# Substitutions in a minibinder against a Chloroflexota YtkA-like domain-containing protein

Target sequence: MRNLLIIILLLTLVGCRESAQPTPTRAPDAPRLILEVDPDPPAVGEAALLITLTAPDGQPIDGAQITVRGDMNHAGMQPVMGLSAGSESGVYRVPFRWTMGGDWIITVTASLPDGAQIVETFDLSVES

Starting binder, 75 residues: DEIEIEDQEIYFYRDGDELSLILPGEFEFRGRTYEMSAADVLRVFQRLRERSSVEEIAESGGEEFLEEVERVRRQ

The two are predicted to dock like this:
Amino acid sequence: MRNLLIIILLLTLVGCRESAQPTPTRAPDAPRLILEVDPDPPAVGEAALLITLTAPDGQPIDGAQITVRGDMNHAGMQPVMGLSAGSESGVYRVPFRWTMGGDWIITVTASLPDGAQIVETFDLSVES
Amino acid sequence: DEIEIEDQEIYFYRDGDELSLILPGEFEFRGRTYEMSAADVLRVFQRLRERSSVEEIAESGGEEFLEEVERVRRQ
Repeated sequence: MRNLLIIILLLTLVGCRESAQPTPTRAPDAPRLILEVDPDPPAVGEAALLITLTAPDGQPIDGAQITVRGDMNHAGMQPVMGLSAGSESGVYRVPFRWTMGGDWIITVTASLPDGAQIVETFDLSVES
Repeated sequence: DEIEIEDQEIYFYRDGDELSLILPGEFEFRGRTYEMSAADVLRVFQRLRERSSVEEIAESGGEEFLEEVERVRRQ
């Protein structure tokens, strides 16, 4: 009985093709960009944005230039931009300032040493 | 180290030989209003660092950055 079940299971699992579904949410060969904020949760005042760049194989990416633009959907408010040129182990610190509480759209642009560019957008709520 | 250009909410941070900055998207300098994209900011900073040392930029209190904005926007 056990040997027959193993044979049947193996025959049904010849459809290892069933597990061939592509990973749908992200291109597997693209670098990853992760945003962390300090303080977290973010509040009006001085802040830092920590951007982690990682190659598809998990290795850190250093030597990029990071520019951040923060936009608020609020009449009369100016965007805030931050810039960093330095990193350690793929982590970039961008000085920032939350000028108002509310909903922010953060656009992170990373210009890589090989000339490639990564643009990622993040939504954040900033406490007053 | 932190350098602030008062009244414009422009901040420079020095860490050794590196500068970082915070800049509003729109500001005034020498009677003109400038609107800067992230690409504009990066271009200005790269040009400034080709021409000026970190020490020179810091000693100017950020004025060299604003002068470089003026030069780039004329190109």

The site is formed by strands and adjoining loops of the target, a YtkA-like domain-containing protein from Chloroflexota. Binder strand 3 and the following loop pair with a target strand edge, through backbone hydrogen bonds from Leu21, Leu23 and Gly25 to target Leu83, Met81 and Pro79, respectively. Binder strand 2 rests against target Pro95 and Arg97, while helix 1 covers target Gln65, Thr67 and Leu83.

All structures and binding effects are computed, and none has been measured. Each variant carries substitutions in the binder and is compared with the incumbent, the best design so far.

## 1. Y11D and L21F

The Y11D/L21F variant ranks lower than the starting design. In the incumbent, Tyr11 of strand 2 lies against target Arg97, and Leu21 of strand 3 against target Leu83. Aspartate could complement the arginine's charge but offers little packing surface, while phenylalanine may crowd the strand pairing. The variant has no reliable placement, so both explanations are inferences.

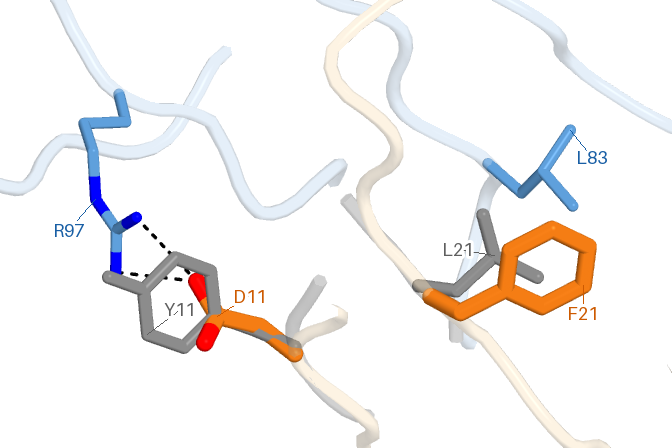
Y11D and L21F near target Leu83 and Arg97, with old side chains in gray, new ones in orange and target residues in blue. Dashes in these pictures mark polar contacts in a single prediction; the description keeps to bonds found in a majority of the models.

## 2. G25E and S37D

Together, G25E and S37D are disfavored by the calculation. Both positions lie in binder loops: Gly25 bonds to the backbone of target Pro79, and Ser37 grazes target Arg69 and Met81. The new contacts are uncertain, but glutamate may resist a backbone conformation that glycine adopts easily.

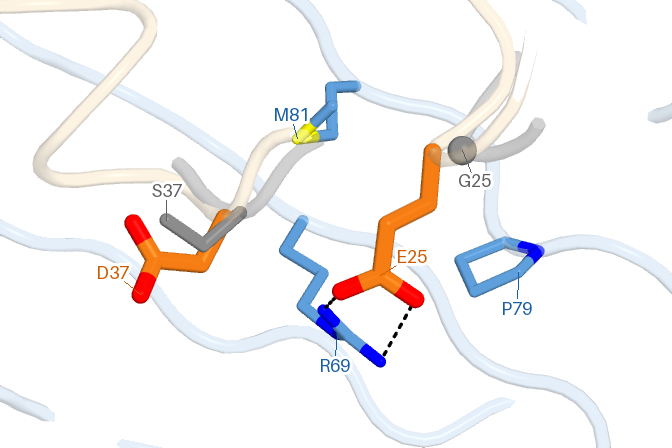
G25E and S37D with target Arg69, Pro79 and Met81.

## 3. E18D and S20I

With E18D and S20I, the modelled interface deteriorates. On the incumbent's strand 3, Glu18 and Ser20 hydrogen-bond to the target backbone at Gly86 and Leu83, respectively. Aspartate shortens the reach of the first side chain and isoleucine removes the hydroxyl of the second. Either might explain why no dependable pose emerges.

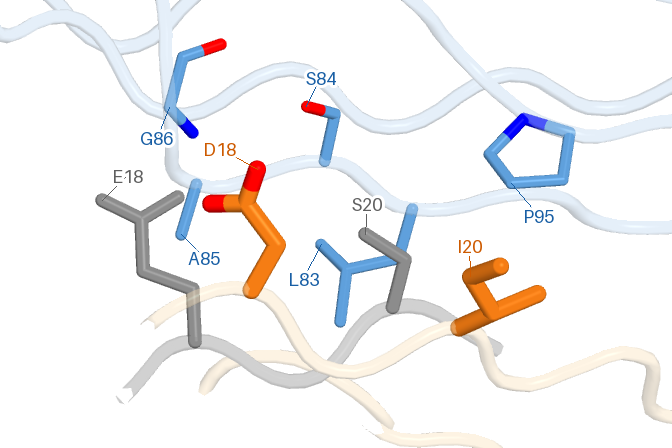
E18D and S20I, overlaid on the earlier pose, with target Leu83, Ala85, Gly86 and Pro95.

## 4. Y13Q and E18W

Combining Y13Q with E18W is computed to be unfavorable. Binder Tyr13, on strand 2, meets target Pro95 in a common pairing of aromatic and proline rings. Glutamine gives up that ring, and tryptophan may be too large for the place of binder Glu18 beside target Ala85 and Gly86. The predicted complex is too uncertain to separate these possibilities.

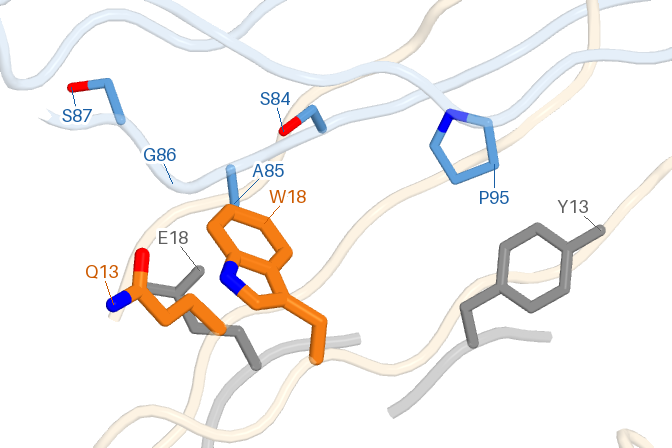
Y13Q and E18W, overlaid on the earlier pose, with target Ala85, Gly86 and Pro95.

## 5. S20F and Q46E

The calculation disfavors S20F with Q46E. A bulky hydrophobe again replaces binder Ser20 beside target Leu83 and Pro95, suggesting limited room there. On helix 1, Gln46 hydrogen-bonds to target Gln65, and glutamate could accept such a bond but not donate it. Neither new side chain can be located with confidence.

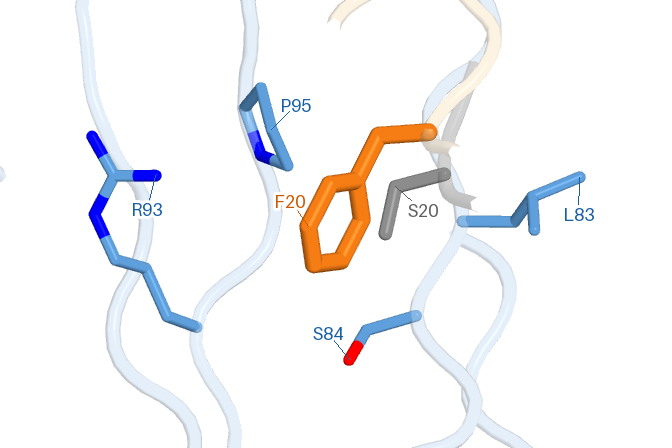
S20F with target Leu83, Ser84, Arg93 and Pro95.

## 6. I22R and A38Y

The variant carrying I22R and A38Y ranks lower. Binder Ile22, on strand 3, sits against target Pro95 and Phe96, a nonpolar patch where a charge would probably be costly to bury. Tyrosine also adds considerable bulk where Ala38 of helix 1 touches target Thr67. No clear binding mode is predicted.

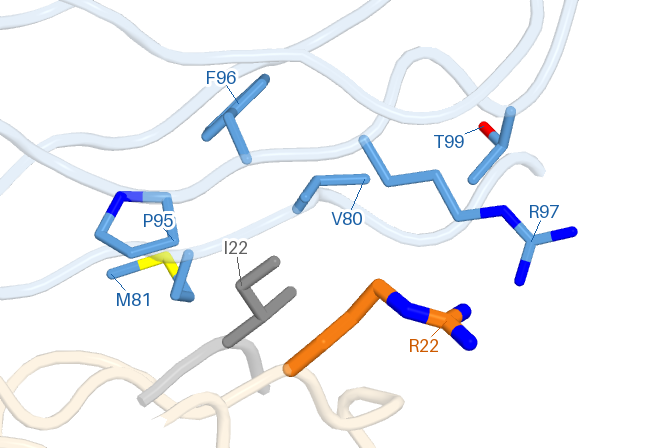
I22R with target Val80, Met81, Pro95, Phe96 and Arg97.

## 7. E2A and Y13N

The modelled interface deteriorates with E2A and Y13N. Alanine on strand 1 removes a possible repulsion between binder Glu2 and target Glu46, but asparagine takes away the ring that covers target Pro95. Although the new geometry is unresolved, both variants lacking Tyr13 fare worse, consistent with a useful aromatic contact.

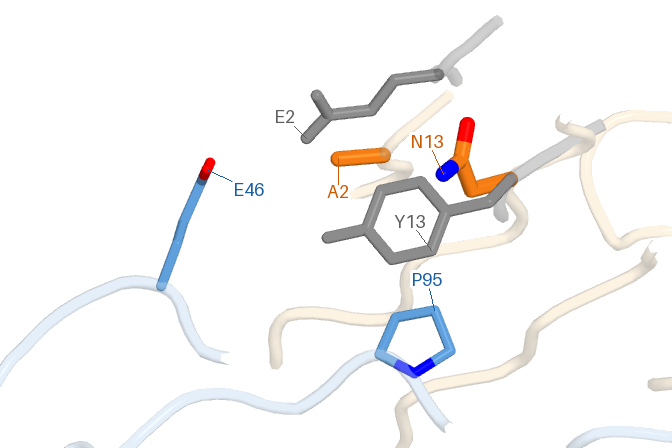
E2A and Y13N with target Glu46 and Pro95.

## 8. P24D and F45Y

P24D with F45Y is computed to be unfavorable. Binder Pro24, on strand 3, only brushes target Gln78, Pro79 and Met81, while Phe45 of helix 1 contacts target Leu83. Losing proline could loosen the backbone between two hydrogen-bonding residues, whereas tyrosine adds just a hydroxyl. This variant yields no trustworthy pose and does not separate the two effects.

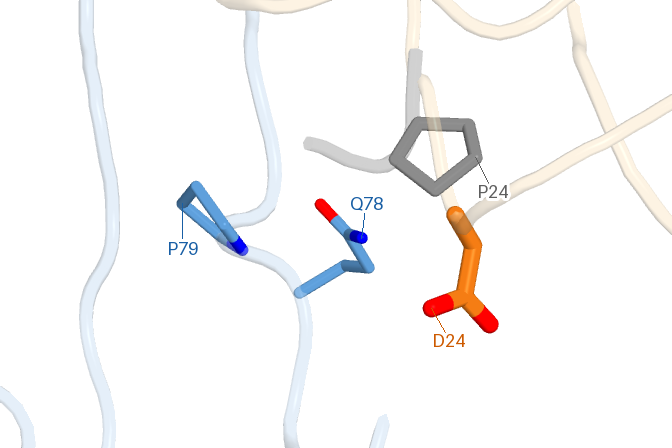
P24D with target Gln78 and Pro79.

## 9. Y11W and E26H

The Y11W/E26H variant is disfavored by the calculation. Tryptophan enlarges the binder ring that faces target Arg97. Glu26, on binder strand 4, bonds to target Gln78 through its backbone, which histidine could also do in principle. The variant's placement is uncertain, and the earlier contacts offer no clear explanation.

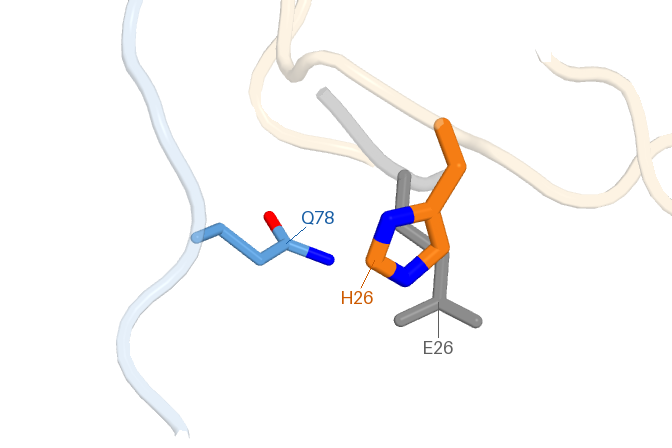
E26H with target Gln78.

## 10. A38E and F45Y

With A38E and F45Y, the modelled interface improves greatly, and this variant becomes the incumbent. On helix 1, Glu38 keeps the contact with target Thr67, and Tyr45 reaches target Gln65 as well as Leu83. Binder Val41 also comes to rest on target Leu83, although binder Gln46 loses its hydrogen bond to target Gln65.

The helix plausibly covers the target more fully, and the new carboxylate may suit nearby target Arg69. Neither substitution is tested alone, so neither can take the credit. F45Y also occurs in the lower-ranked variant 8, showing how a paired result can mislead about one member.

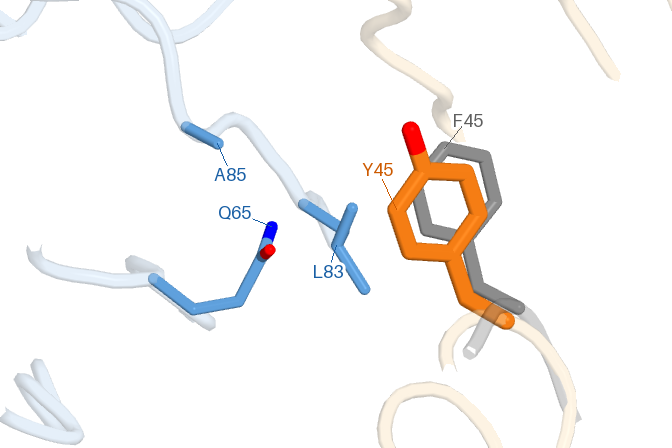
F45Y with target Gln65, Leu83 and Ala85.

## 11. L19Y and L23E

The L19Y/L23E variant ranks far lower than the new incumbent. On binder strand 3, Leu19 has marginal contact with target Leu83 and Ser84, and Leu23 pairs with the backbone of target Met81. Added bulk at the first position or charge at the second could disturb the strand, in keeping with the lack of a well-defined complex.

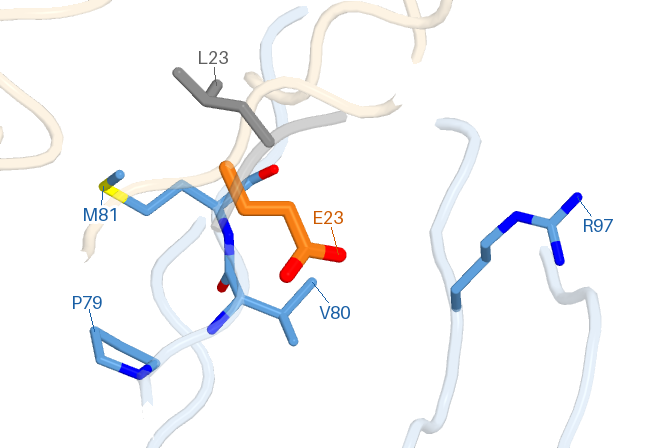
L23E, overlaid on the earlier pose, with target Pro79, Val80, Met81 and Arg97.

## 12. L23I and G25Y

The calculation strongly disfavors L23I with G25Y. These binder positions make backbone hydrogen bonds to target Met81 and Pro79, and neither bond can be confirmed in the variant. Isoleucine generally suits strands, so losing glycine is the likelier cause, as suspected in variant 2, though it is not isolated.

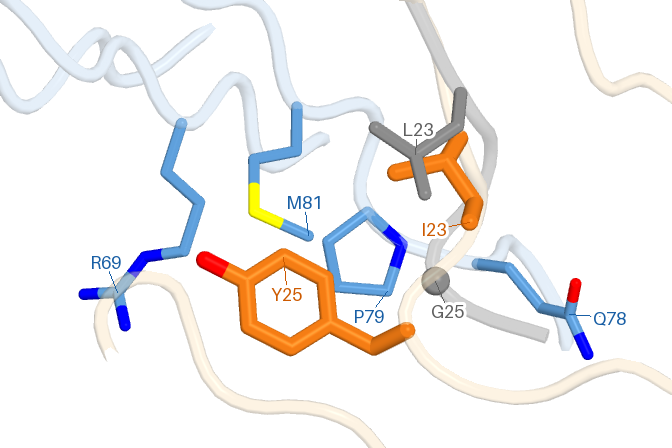
L23I and G25Y with target Arg69, Gln78, Pro79 and Met81.

## 13. S20G and Y45S

After S20G and Y45S, the modelled interface deteriorates sharply. In the incumbent, Ser20 now hydrogen-bonds to target Ser84 and touches target Pro95, while Tyr45 spans target Gln65 and Leu83. Trimming both side chains presumably sacrifices these interactions, and the binder no longer docks convincingly in the model.

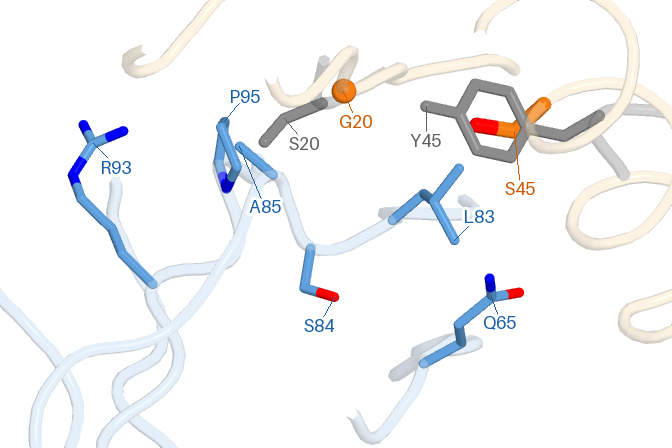
S20G and Y45S with target Gln65, Leu83, Ser84 and Pro95.

## 14. E9G and A58L

The E9G/A58L variant ranks higher and becomes the incumbent. Neither binder position, 9 in a loop or 58 in helix 2, contacts the target consistently before or after substitution. Elsewhere, binder Asp15 gains a hydrogen bond to target Ser84, Glu18 regains contact with target Ala85, and Gln46 recovers its bond to target Gln65. Binder Leu42 and Tyr45 lose contact with target Leu83 and Gln65, respectively. A small adjustment of the binder's fold is conceivable, but the contacts do not directly explain the gain.

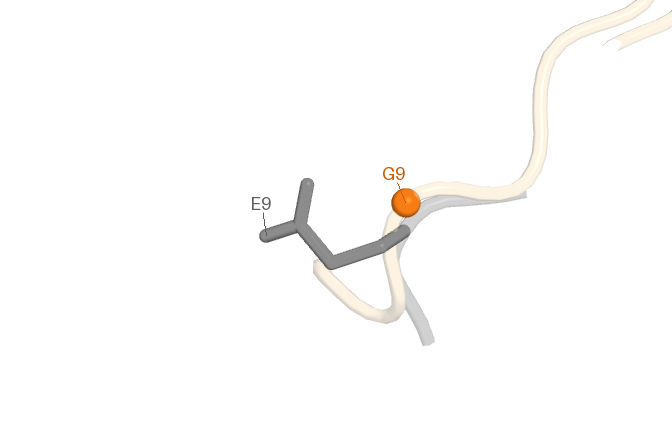
E9G, with no target residue close enough to be drawn.

## 15. S20A and L42V

S20A together with L42V is computed to be highly unfavorable. Alanine lacks the hydroxyl available to binder Ser20 for bonding to target Ser84. On helix 1, Leu42 lies across target Gln65 and Thr67, and valine is both shorter and less suited to a helix. Either modest change could contribute to the loss of a credible pose.

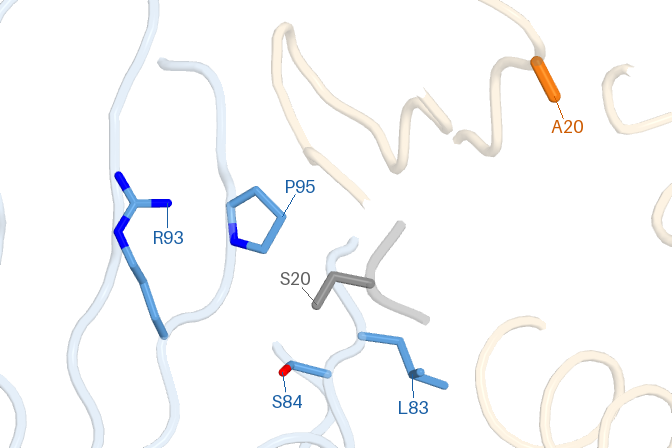
S20A, overlaid on the earlier pose, with target Leu83, Ser84, Arg93 and Pro95.

## 16. Y11W and E18A

The Y11W/E18A variant ranks lower, and the incumbent is retained. Binder Trp11 lies against target Arg97 as tyrosine does, but Ala18 scarcely reaches target Ala85 and Gly86, both of which Glu18 contacts. Binder Asp15 loses its bond to target Ser84, while Tyr45 gains contact with target Ala85. Reduced coverage of this target loop is a plausible cause, although tryptophan, also present in variant 9, may contribute.

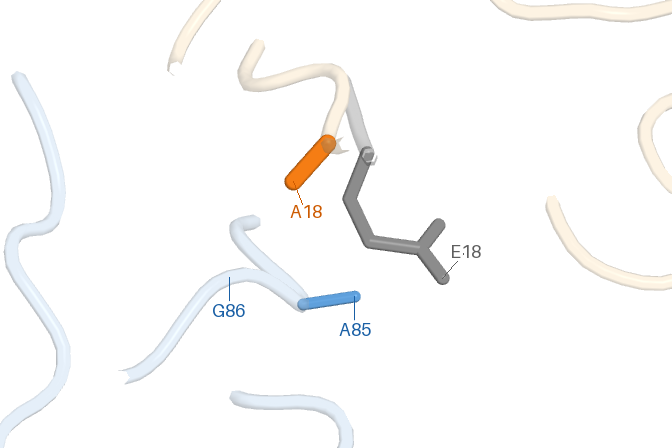
E18A with target Ala85 and Gly86.

## The best design and what the target favors

The best design is variant 14, which carries E9G, A38E, F45Y and A58L. It ranks far higher than the start, and its interface is predicted with confidence.

Final sequence: DEIEIEDQGIYFYRDGDELSLILPGEFEFRGRTYEMSEADVLRVYQRLRERSSVEEILESGGEEFLEEVERVRRQ

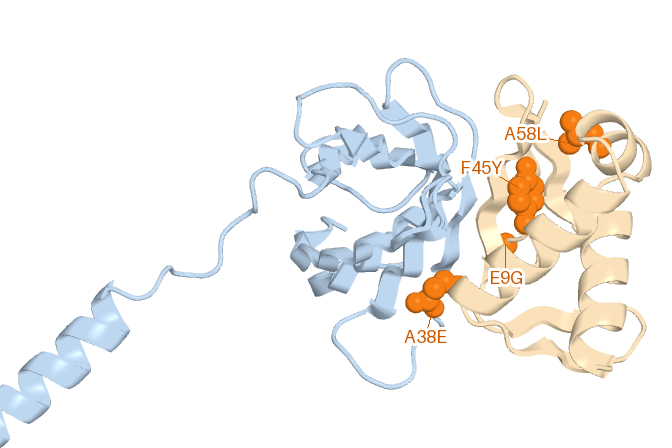
The whole final complex, with the target in pale blue, the binder in pale orange and side chains that differ from the start as orange spheres.

The predictions favor a binder that pairs its backbone with target Pro79, Met81 and Leu83 and covers the neighboring surfaces. Because substitutions come in pairs, preferences at single positions remain inferences. Along the binder's pairing segment, the favored pattern is aliphatic side chains at 21 to 23, followed by proline and glycine. Position 20 appears to need a small hydroxyl-bearing residue, since variants with isoleucine, phenylalanine, glycine or alanine all rank lower. Binder Tyr11 and Tyr13 supply rings for target Arg97 and Pro95, while Asp15 and the longer Glu18 engage target Ser84 to Gly86.

On binder helix 1, the favored design has glutamate at 38, which forms a salt bridge with target Arg69 in the final model. Val41, Leu42 and the aromatic Tyr45 together cover target Met81, Leu83, Gln65 and Thr67, and Gln46 offers an amide to target Gln65. The predictions argue against adding charge or bulk within binder positions 20 to 25, removing the rings at 11, 13 or 45, and shortening the side chains at 18 or 42.